The binder covers a surface of RbfA, a 30S ribosome-binding factor from an unclassified Hydrogenobaculum, where strands bearing leucines and valines lie between charged loops and a helix. The binder is a nanobody, with binding loops CDR1, CDR2 and CDR3. Nothing here was measured: all structures and effects on binding are computational predictions.

Target sequence: MSKQKDMLKRTIEKEVANILVKDIENIPGFVTVNGVLLSEDGKNVLISISVLEKDKEDAVLKRLQSARDYIRHLLAKRIKTKSLPKIDFVVSKED

Starting nanobody: DVQLVESGGGLVNPGGSLRLSCAASGRTSRIFAMGWFRQAPGKEREFVVAIIRIGDTRDAVSLEGRFTISRDNAKNTVYLQINSLRPEDTAVYYCASLFKVSEEISDDEDDYDYWGQGTLVTVSS

Here is the predicted structure of the unmutated complex.
Amino acid sequence: MSKQKDMLKRTIEKEVANILVKDIENIPGFVTVNGVLLSEDGKNVLISISVLEKDKEDAVLKRLQSARDYIRHLLAKRIKTKSLPKIDFVVSKED
Amino acid sequence: DVQLVESGGGLVNPGGSLRLSCAASGRTSRIFAMGWFRQAPGKEREFVVAIIRIGDTRDAVSLEGRFTISRDNAKNTVYLQINSLRPEDTAVYYCASLFKVSEEISDDEDDYDYWGQGTLVTVSS
Repeated sequence: MSKQKDMLKRTIEKEVANILVKDIENIPGFVTVNGVLLSEDGKNVLISISVLEKDKEDAVLKRLQSARDYIRHLLAKRIKTKSLPKIDFVVSKED
Repeated sequence: DVQLVESGGGLVNPGGSLRLSCAASGRTSRIFAMGWFRQAPGKEREFVVAIIRIGDTRDAVSLEGRFTISRDNAKNTVYLQINSLRPEDTAVYYCASLFKVSEEISDDEDDYDYWGQGTLVTVSS
């Protein structure tokens, strides 16, 4: 809706993708960030991912969910906002 | 992969209130949204309300806000608060889960992946 909300979504999408590639070790599959949903109140964000290896989807999701606080911490350093949304992950149903 | 169990149905007087629960188990981390549908005798199943994991909701416009959904993610449970009950609200209420991630919450029952067995709500006339 707002230009600022759309820019925040794009920034989160970009920075999370970079964090997953560069800063999170031992992800047991190849992860693509498909998109980001930001809640209406701006306090929560849901990150949609896909995993190339279908048999590794649950393991990847578990790894990313265990790292949510760390990923949010890294994201806070990269995004200069006074209130960083809480993050969560979901595997996209696209097959 | 996901099991949904509804509870809380029963007989209520017109104007009263009722709270339904739906507990999810299994591969719940894949659930994008959970929602409620209802089916009155002799009618097609219709969308009532749904909530996504990050809190945003969608409700059927015809119900005029009398139905409120909330979630408890720690328990993998959603709740349906039904206020100002009318005899027309008599139906079997079904909980359903939606995996497909979308900017807009689907109101199409064919998009929902797993369903509960239903719980009967009867509003006396």

Residues are numbered sequentially along each chain, not by an antibody scheme. Every swap is made in the binder, and each variant is compared with its parent, the best design so far.

## Positions 32 and 56

Does predicted binding go up, go down or stay flat after Phe32 to Ile and Asp56 to Lys? Down, by a long way. In the parent, Phe32 of CDR1 rests on target Leu37 and Leu46. Asp56 of CDR2 lies against target Ser39 and Glu40, hydrogen bonding to the Glu40 backbone despite their like charges. Lysine would remove that repulsion, but it cannot accept the hydrogen bond, and isoleucine offers less surface than a ring. The variant has no reliable pose, and either swap could be responsible.

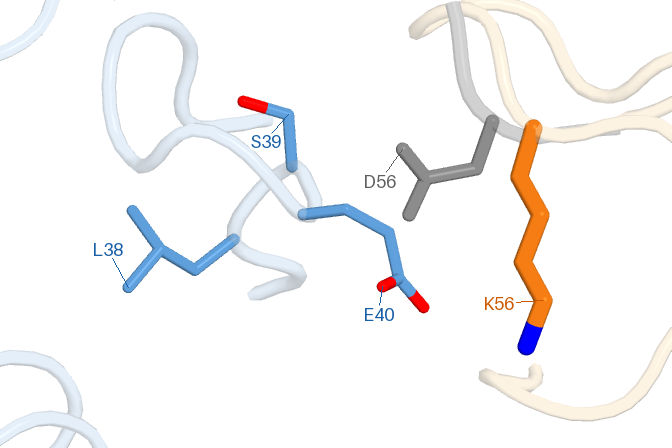
Asp56 to Lys beside target Leu38, Ser39 and Glu40, with the old side chain gray, the new one orange and target residues blue. The close-ups each come from a single predicted structure, whose polar contacts are dashed; a bond that most other predictions lack is treated as absent in the text.

## Position 104

Would the Glu104 to Thr variant be predicted to outcompete the parent for the target? No, plausibly it would lose. Glu104 in CDR3 makes no lasting contact with the target, yet the variant cannot be placed with confidence. The contacts do not explain this.

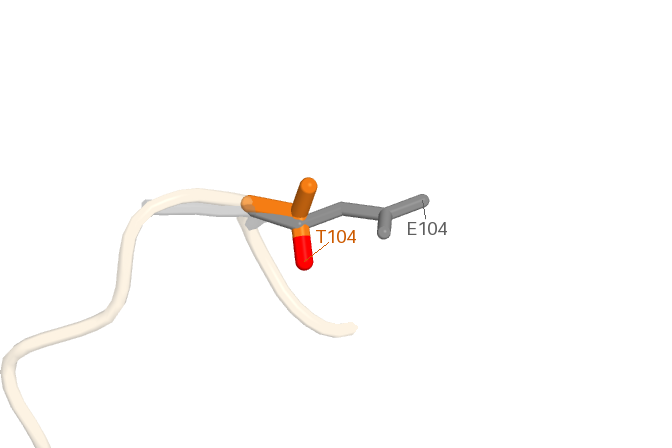
Glu104 to Thr, with no target residue near enough to draw.

## Position 58

Is Arg58 to Lys predicted to give a better, worse or equivalent binder? A better one. This CDR2 position stays positive, and neither side chain steadily touches the target, so any benefit is presumably indirect. The Lys58 variant becomes the parent.

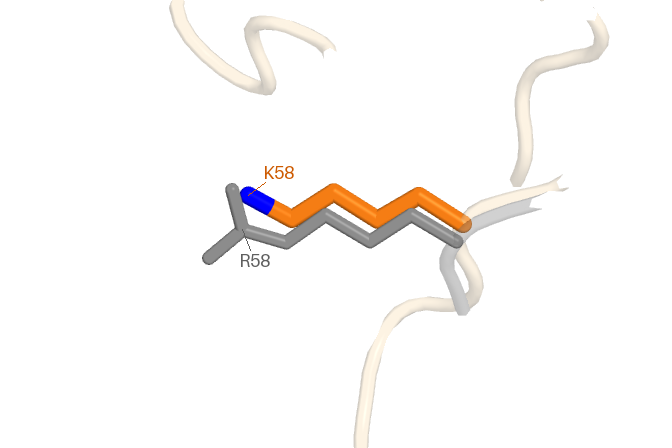
Arg58 to Lys, with no target residue within drawing range.

## Position 104 with Lys58

Might Glu104 to Thr, made in this parent, be expected to bind more poorly? No, binding should be similar. Neither glutamate nor threonine holds a contact with the target. The earlier setback does not recur, which cautions against calling Glu104 essential. The swap is not kept.

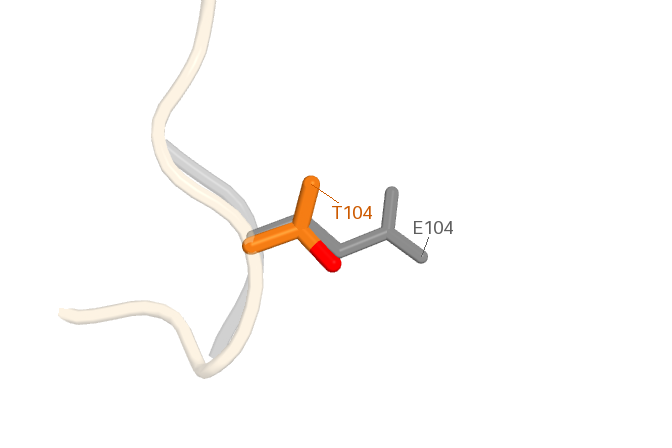
Glu104 to Thr, with no target residue close enough to show.

## Position 31

Would Ile31 to Val make a stronger or a weaker candidate for binding? Neither, as the prediction is about the same. Ile31 in CDR1 only grazes target Val90, and so does valine, which suggests that the extra carbon contributes little. The parent keeps Ile31.

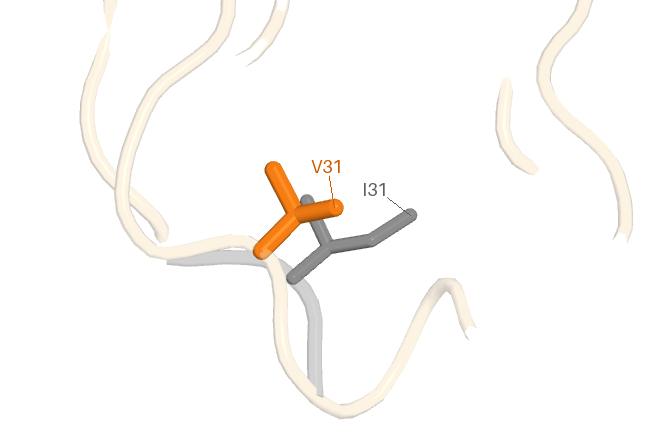
Ile31 to Val, with no target residue near enough to appear.

## Positions 32 and 100

After Phe32 to Leu and Lys100 to Ile, is predicted binding up, down or flat? Sharply down. Phe32 covers target Leu37 and Leu46 in the parent, while Lys100 of CDR3 just brushes target Lys93 and Asp95. No dependable pose emerges for the variant. Both variants lacking the Phe32 ring fare very badly, hinting that its broad face matters, but each carries a second swap.

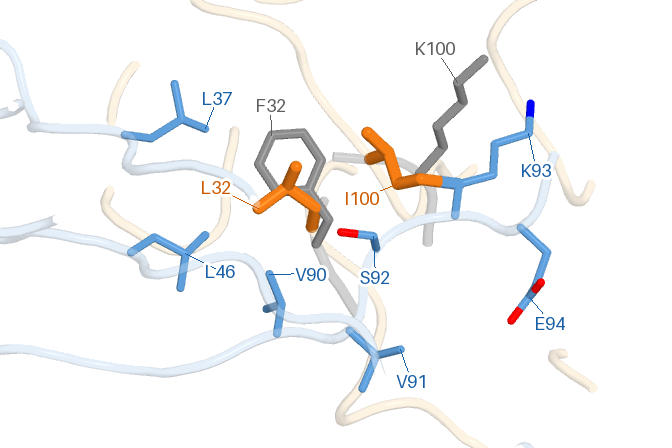
Phe32 to Leu and Lys100 to Ile, with target Leu37, Leu46 and Val90 through Glu94.

## Position 29

Should we expect the Ser29 to Thr variant to outcompete the parent? Plausibly not, as they look evenly matched. Ser29 in CDR1 sits against Leu61 on the target helix. Threonine, a methyl group larger, also reaches target Gln65, and binder Lys100 settles against target Lys93. The added contact brings no clear predicted gain, so Ser29 stays.

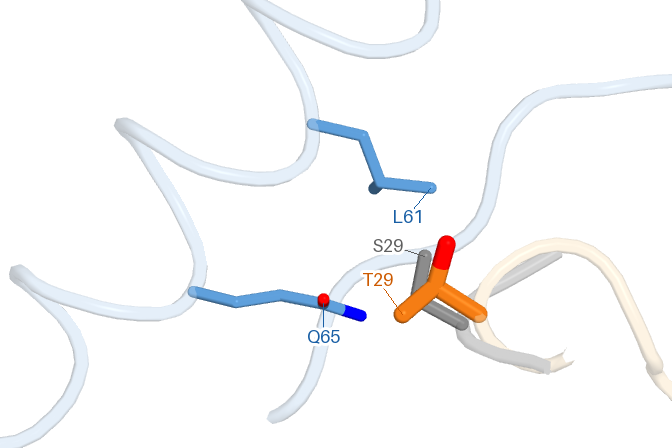
Ser29 to Thr beside target Leu61 and Gln65.

## Position 27

How does Arg27 to Val evaluate: better, worse or equivalent? It is predicted to be a worse binder. Arg27 in CDR1 forms a salt bridge with target Asp58, which the short, uncharged valine hardly reaches. A long, positive side chain probably suits this acidic stretch of helix better.

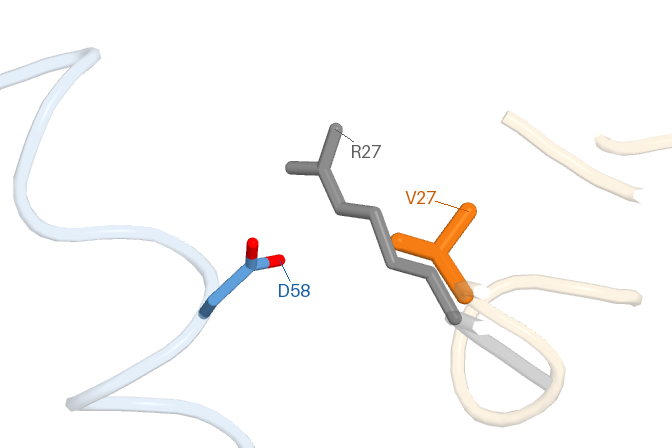
Arg27 to Val near target Asp58.

## Position 101

Might the Val101 to Asp variant be expected to bind more poorly? Yes, much poorer binding is expected. Val101 in CDR3 nestles against target Leu37, Ser48 and Ser92, while the aspartate variant finds no convincing pose. A likely reason is the cost of stripping water from a carboxylate to set it beside a leucine.

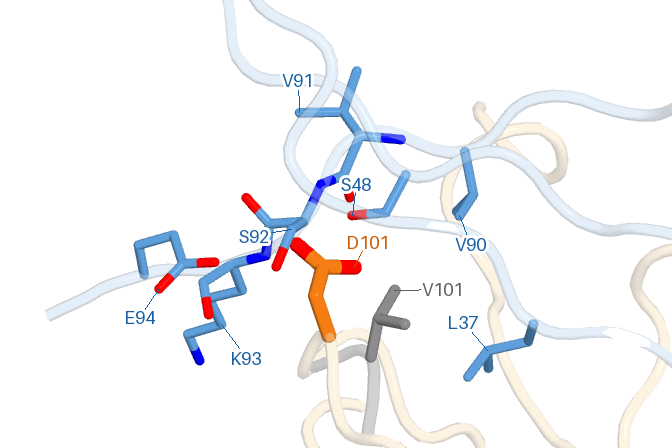
Val101 to Asp, laid onto the parent's pose, with target Leu37, Ser48 and Val90 through Glu94.

## Positions 54 and 101

Do Ile54 to Leu and Val101 to Phe make a stronger or a weaker candidate? Weaker, the prediction suggests. Ile54 of CDR2 lies among target Leu37, Leu38, Ser39, Asn44 and Leu46, and leucine retains these neighbors while adding Val45. Phe101 keeps target Leu37 and Ser48, leaves Ser92, and spreads onto Gly35, Val36, Leu46 and Val90. Wider contact may come with a less comfortable fit, though neither swap can be singled out.

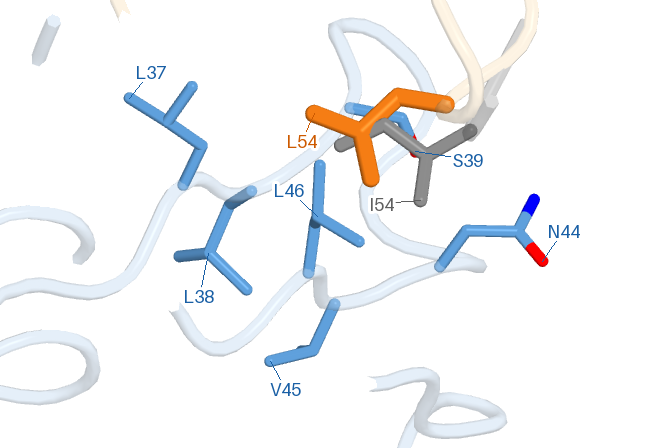
Ile54 to Leu among target Leu37, Leu38, Ser39, Asn44, Val45 and Leu46.

## Positions 31 and 53

Is predicted binding up, down or flat with Ile31 to Ala and Arg53 to Phe? Far down. Ala31 loses the light touch on target Val90. Arg53 of CDR2 lies across target Leu46 and Val90 and pairs with Asp88, whereas phenylalanine meets Leu46 and Asp88 with no charge to offer.

CDR1 also shifts. Binder Thr28 and Ser29 gain hydrogen bonds to target Asp58, but the salt bridges from Arg27 to target Asp58 and from Arg30 to target Glu57 disappear. The loss cannot be assigned to either swap alone.

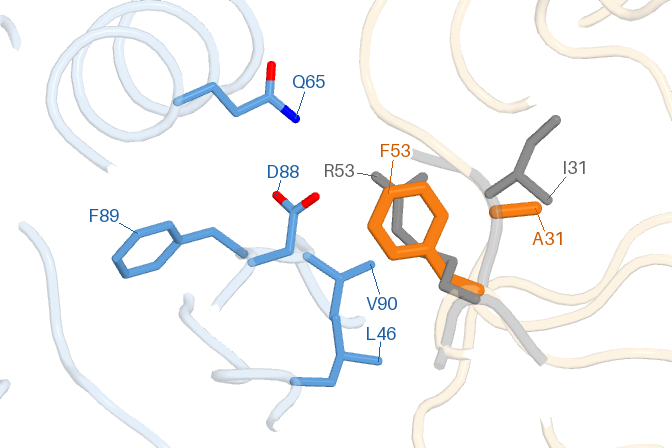
Ile31 to Ala and Arg53 to Phe, with target Leu46, Gln65, Asp88, Phe89 and Val90.

## Position 52

Would the Ile52 to Asn variant be expected to outcompete the parent? Yes, plausibly it would. Ile52 in CDR2 has no steady target contact, and the polar asparagine only skims target Leu37. The larger changes lie elsewhere: binder Ser29 now rests on target Asp58, hydrogen bonds to it, and makes a backbone-to-backbone hydrogen bond with target Val91.

The salt bridges from Arg27 to target Asp58 and from Arg53 to target Asp88 are lost, so the gain may come from a closer seating of CDR1. Asn52 joins Lys58 in the parent.

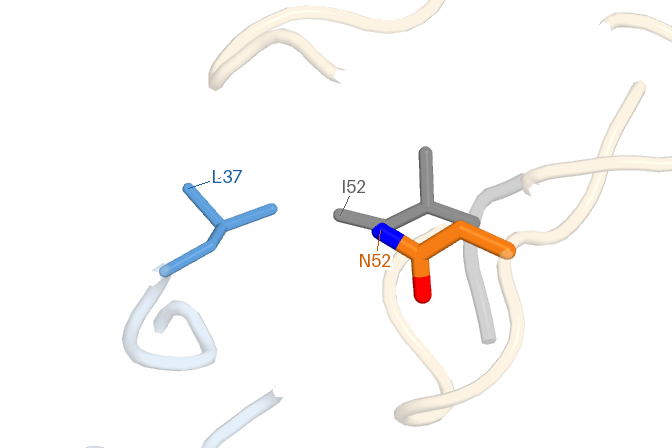
Ile52 to Asn near target Leu37.

## Position 54

Is Ile54 to Tyr predicted to be better, worse or equivalent as a binder? Much worse. Ile54 fits among target Leu37, Ser39, Asn44 and Leu46, and with tyrosine there is no trustworthy pose. The long, rigid ring is probably the wrong shape for this shallow site.

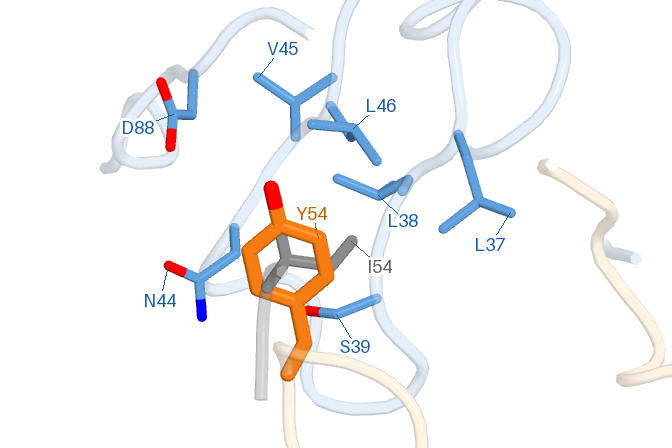
Ile54 to Tyr, with target Leu37 through Ser39, Asn44 through Leu46, and Asp88.

## Positions 29 and 103

Might a variant with Ser29 to Ala and Glu103 to Asp be expected to bind more poorly? No, it should bind better. Ala29 gives up the serine hydroxyl but hydrogen bonds to target Asp58 through its backbone. It keeps the backbone bond to target Val91, stays against Asp58 and Leu61, and adds Glu57. In CDR3, the shorter Asp103 remains on target Leu37 but loses the salt bridge that Glu103 makes with target Lys9.

Binder Thr28 also gains a backbone hydrogen bond to target Asp58, and Ile54 reaches target Val45. A snugger CDR1 could explain the gain, though the swaps are not tested separately. Both pass into the parent.

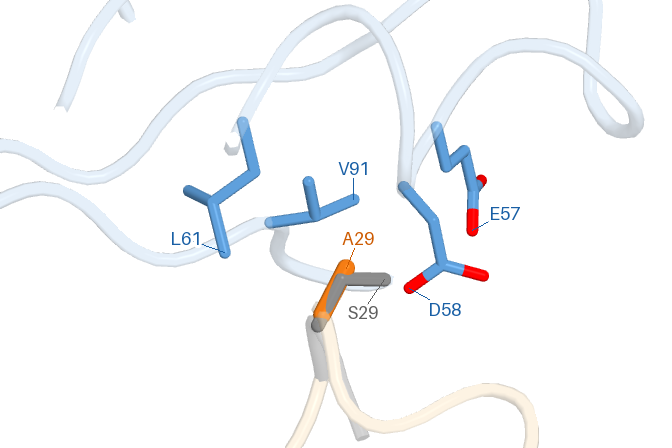
Ser29 to Ala among target Glu57, Asp58, Leu61 and Val91.

## Position 26

Would Gly26 to Leu give a stronger or a weaker candidate for binding? A far weaker one, by prediction. Gly26 sits at the start of CDR1, just touching target Asp58, and the leucine variant cannot be positioned reliably. Glycine permits backbone angles that other residues resist, so leucine may distort the loop or simply crowd it.

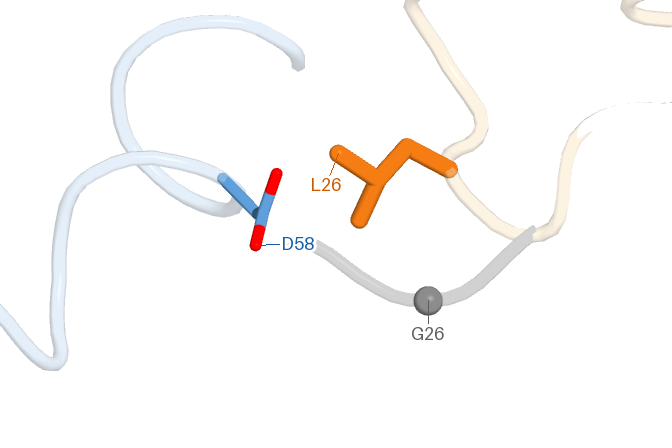
Gly26 to Leu, laid onto the parent's pose, near target Asp58.

## Position 28

Where does predicted binding go after Thr28 to Tyr: up, down or nowhere? Steeply down. The backbone of Thr28 hydrogen bonds to target Asp58, while the tyrosine variant yields no confident placement. Tyrosine has the same backbone groups, so its bulk may be what keeps the loop from lying against the helix.

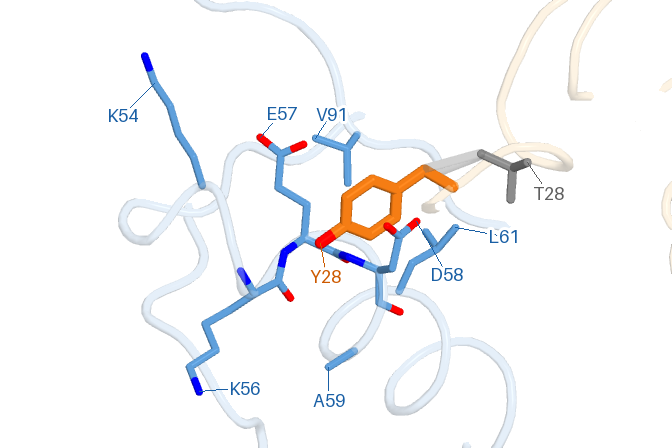
Thr28 to Tyr, laid onto the parent's pose, with target Lys54, Lys56 through Ala59, Leu61 and Val91.

## Position 53

Would the Arg53 to His variant be predicted to outcompete the parent? No, plausibly it would lose by a wide margin. Arg53 here lies along target Leu46 and Val90 without a salt bridge. Histidine keeps Leu46 and hydrogen bonds to target Asp88, but leaves Val90. Binder Asp103 gains a salt bridge to target Lys9, while Thr28 loses its bond to target Asp58 and Ile54 slips off target Val45.

Phenylalanine at this position also forfeits Val90, so arginine's long, flexible stem may matter more than a bond to Asp88.

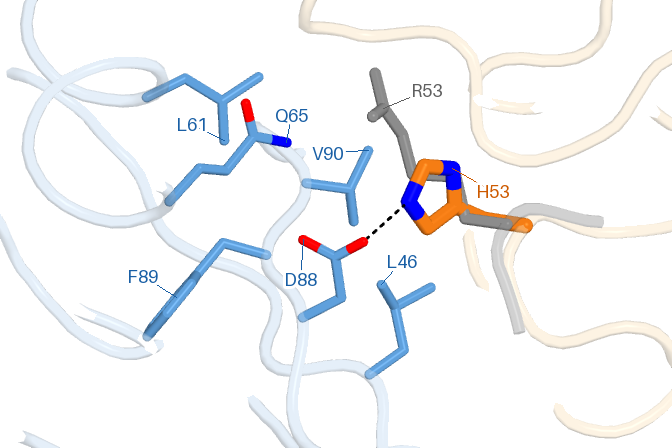
Arg53 to His, with target Leu46, Leu61, Gln65, Asp88, Phe89 and Val90.

## What this target wants

The best design carries Ser29 to Ala, Ile52 to Asn, Arg58 to Lys and Glu103 to Asp. It is predicted to bind far better than the starting nanobody, with a confidently modelled interface.

Final nanobody: DVQLVESGGGLVNPGGSLRLSCAASGRTARIFAMGWFRQAPGKEREFVVAINRIGDTKDAVSLEGRFTISRDNAKNTVYLQINSLRPEDTAVYYCASLFKVSDEISDDEDDYDYWGQGTLVTVSS

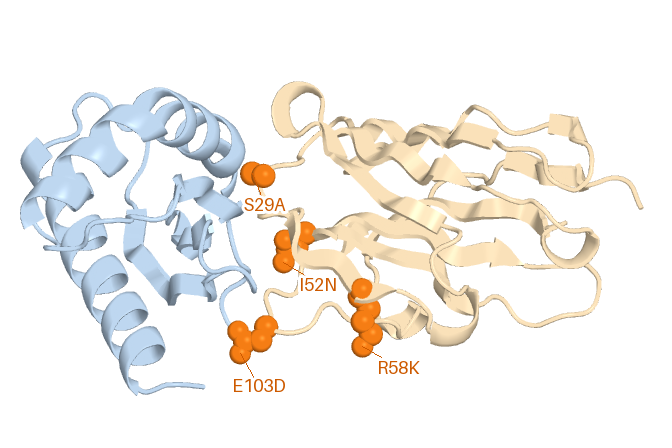
The final complex, with the target pale blue, the binder pale orange and side chains that differ from the start as orange spheres.

The predictions favor a compact CDR1 held close to the target, with Gly26, Thr28 and a small residue at 29. The backbones of Thr28 and Ala29 bond to target Asp58, and that of Ala29 also pairs with target Val91. Long, positive side chains flank them: Arg27 bonds to the backbone of target Lys54, and Arg30 forms a salt bridge with target Glu57.

On the strands, the predictions favor well-fitted nonpolar surface. Phe32 and Ile54 cover target Leu37 and Leu46, and the stem of Arg53 spans target Leu46 and Val90. At the margins, Asp56 bonds to the backbone of target Glu40, and Asp103 rests on target Leu37. The preference for Phe32, Asp56, Ala29 and Asp103 rests on paired swaps and is less certain, while Asn52 and Lys58 seem to help indirectly.

The predictions argue against bulky side chains at binder positions 26 and 28, rings at 53 and 54, valine at 27 and a negative charge at 101. An extra contact or salt bridge is no guarantee of better predicted binding, and the close fit of the loops appears to count for more.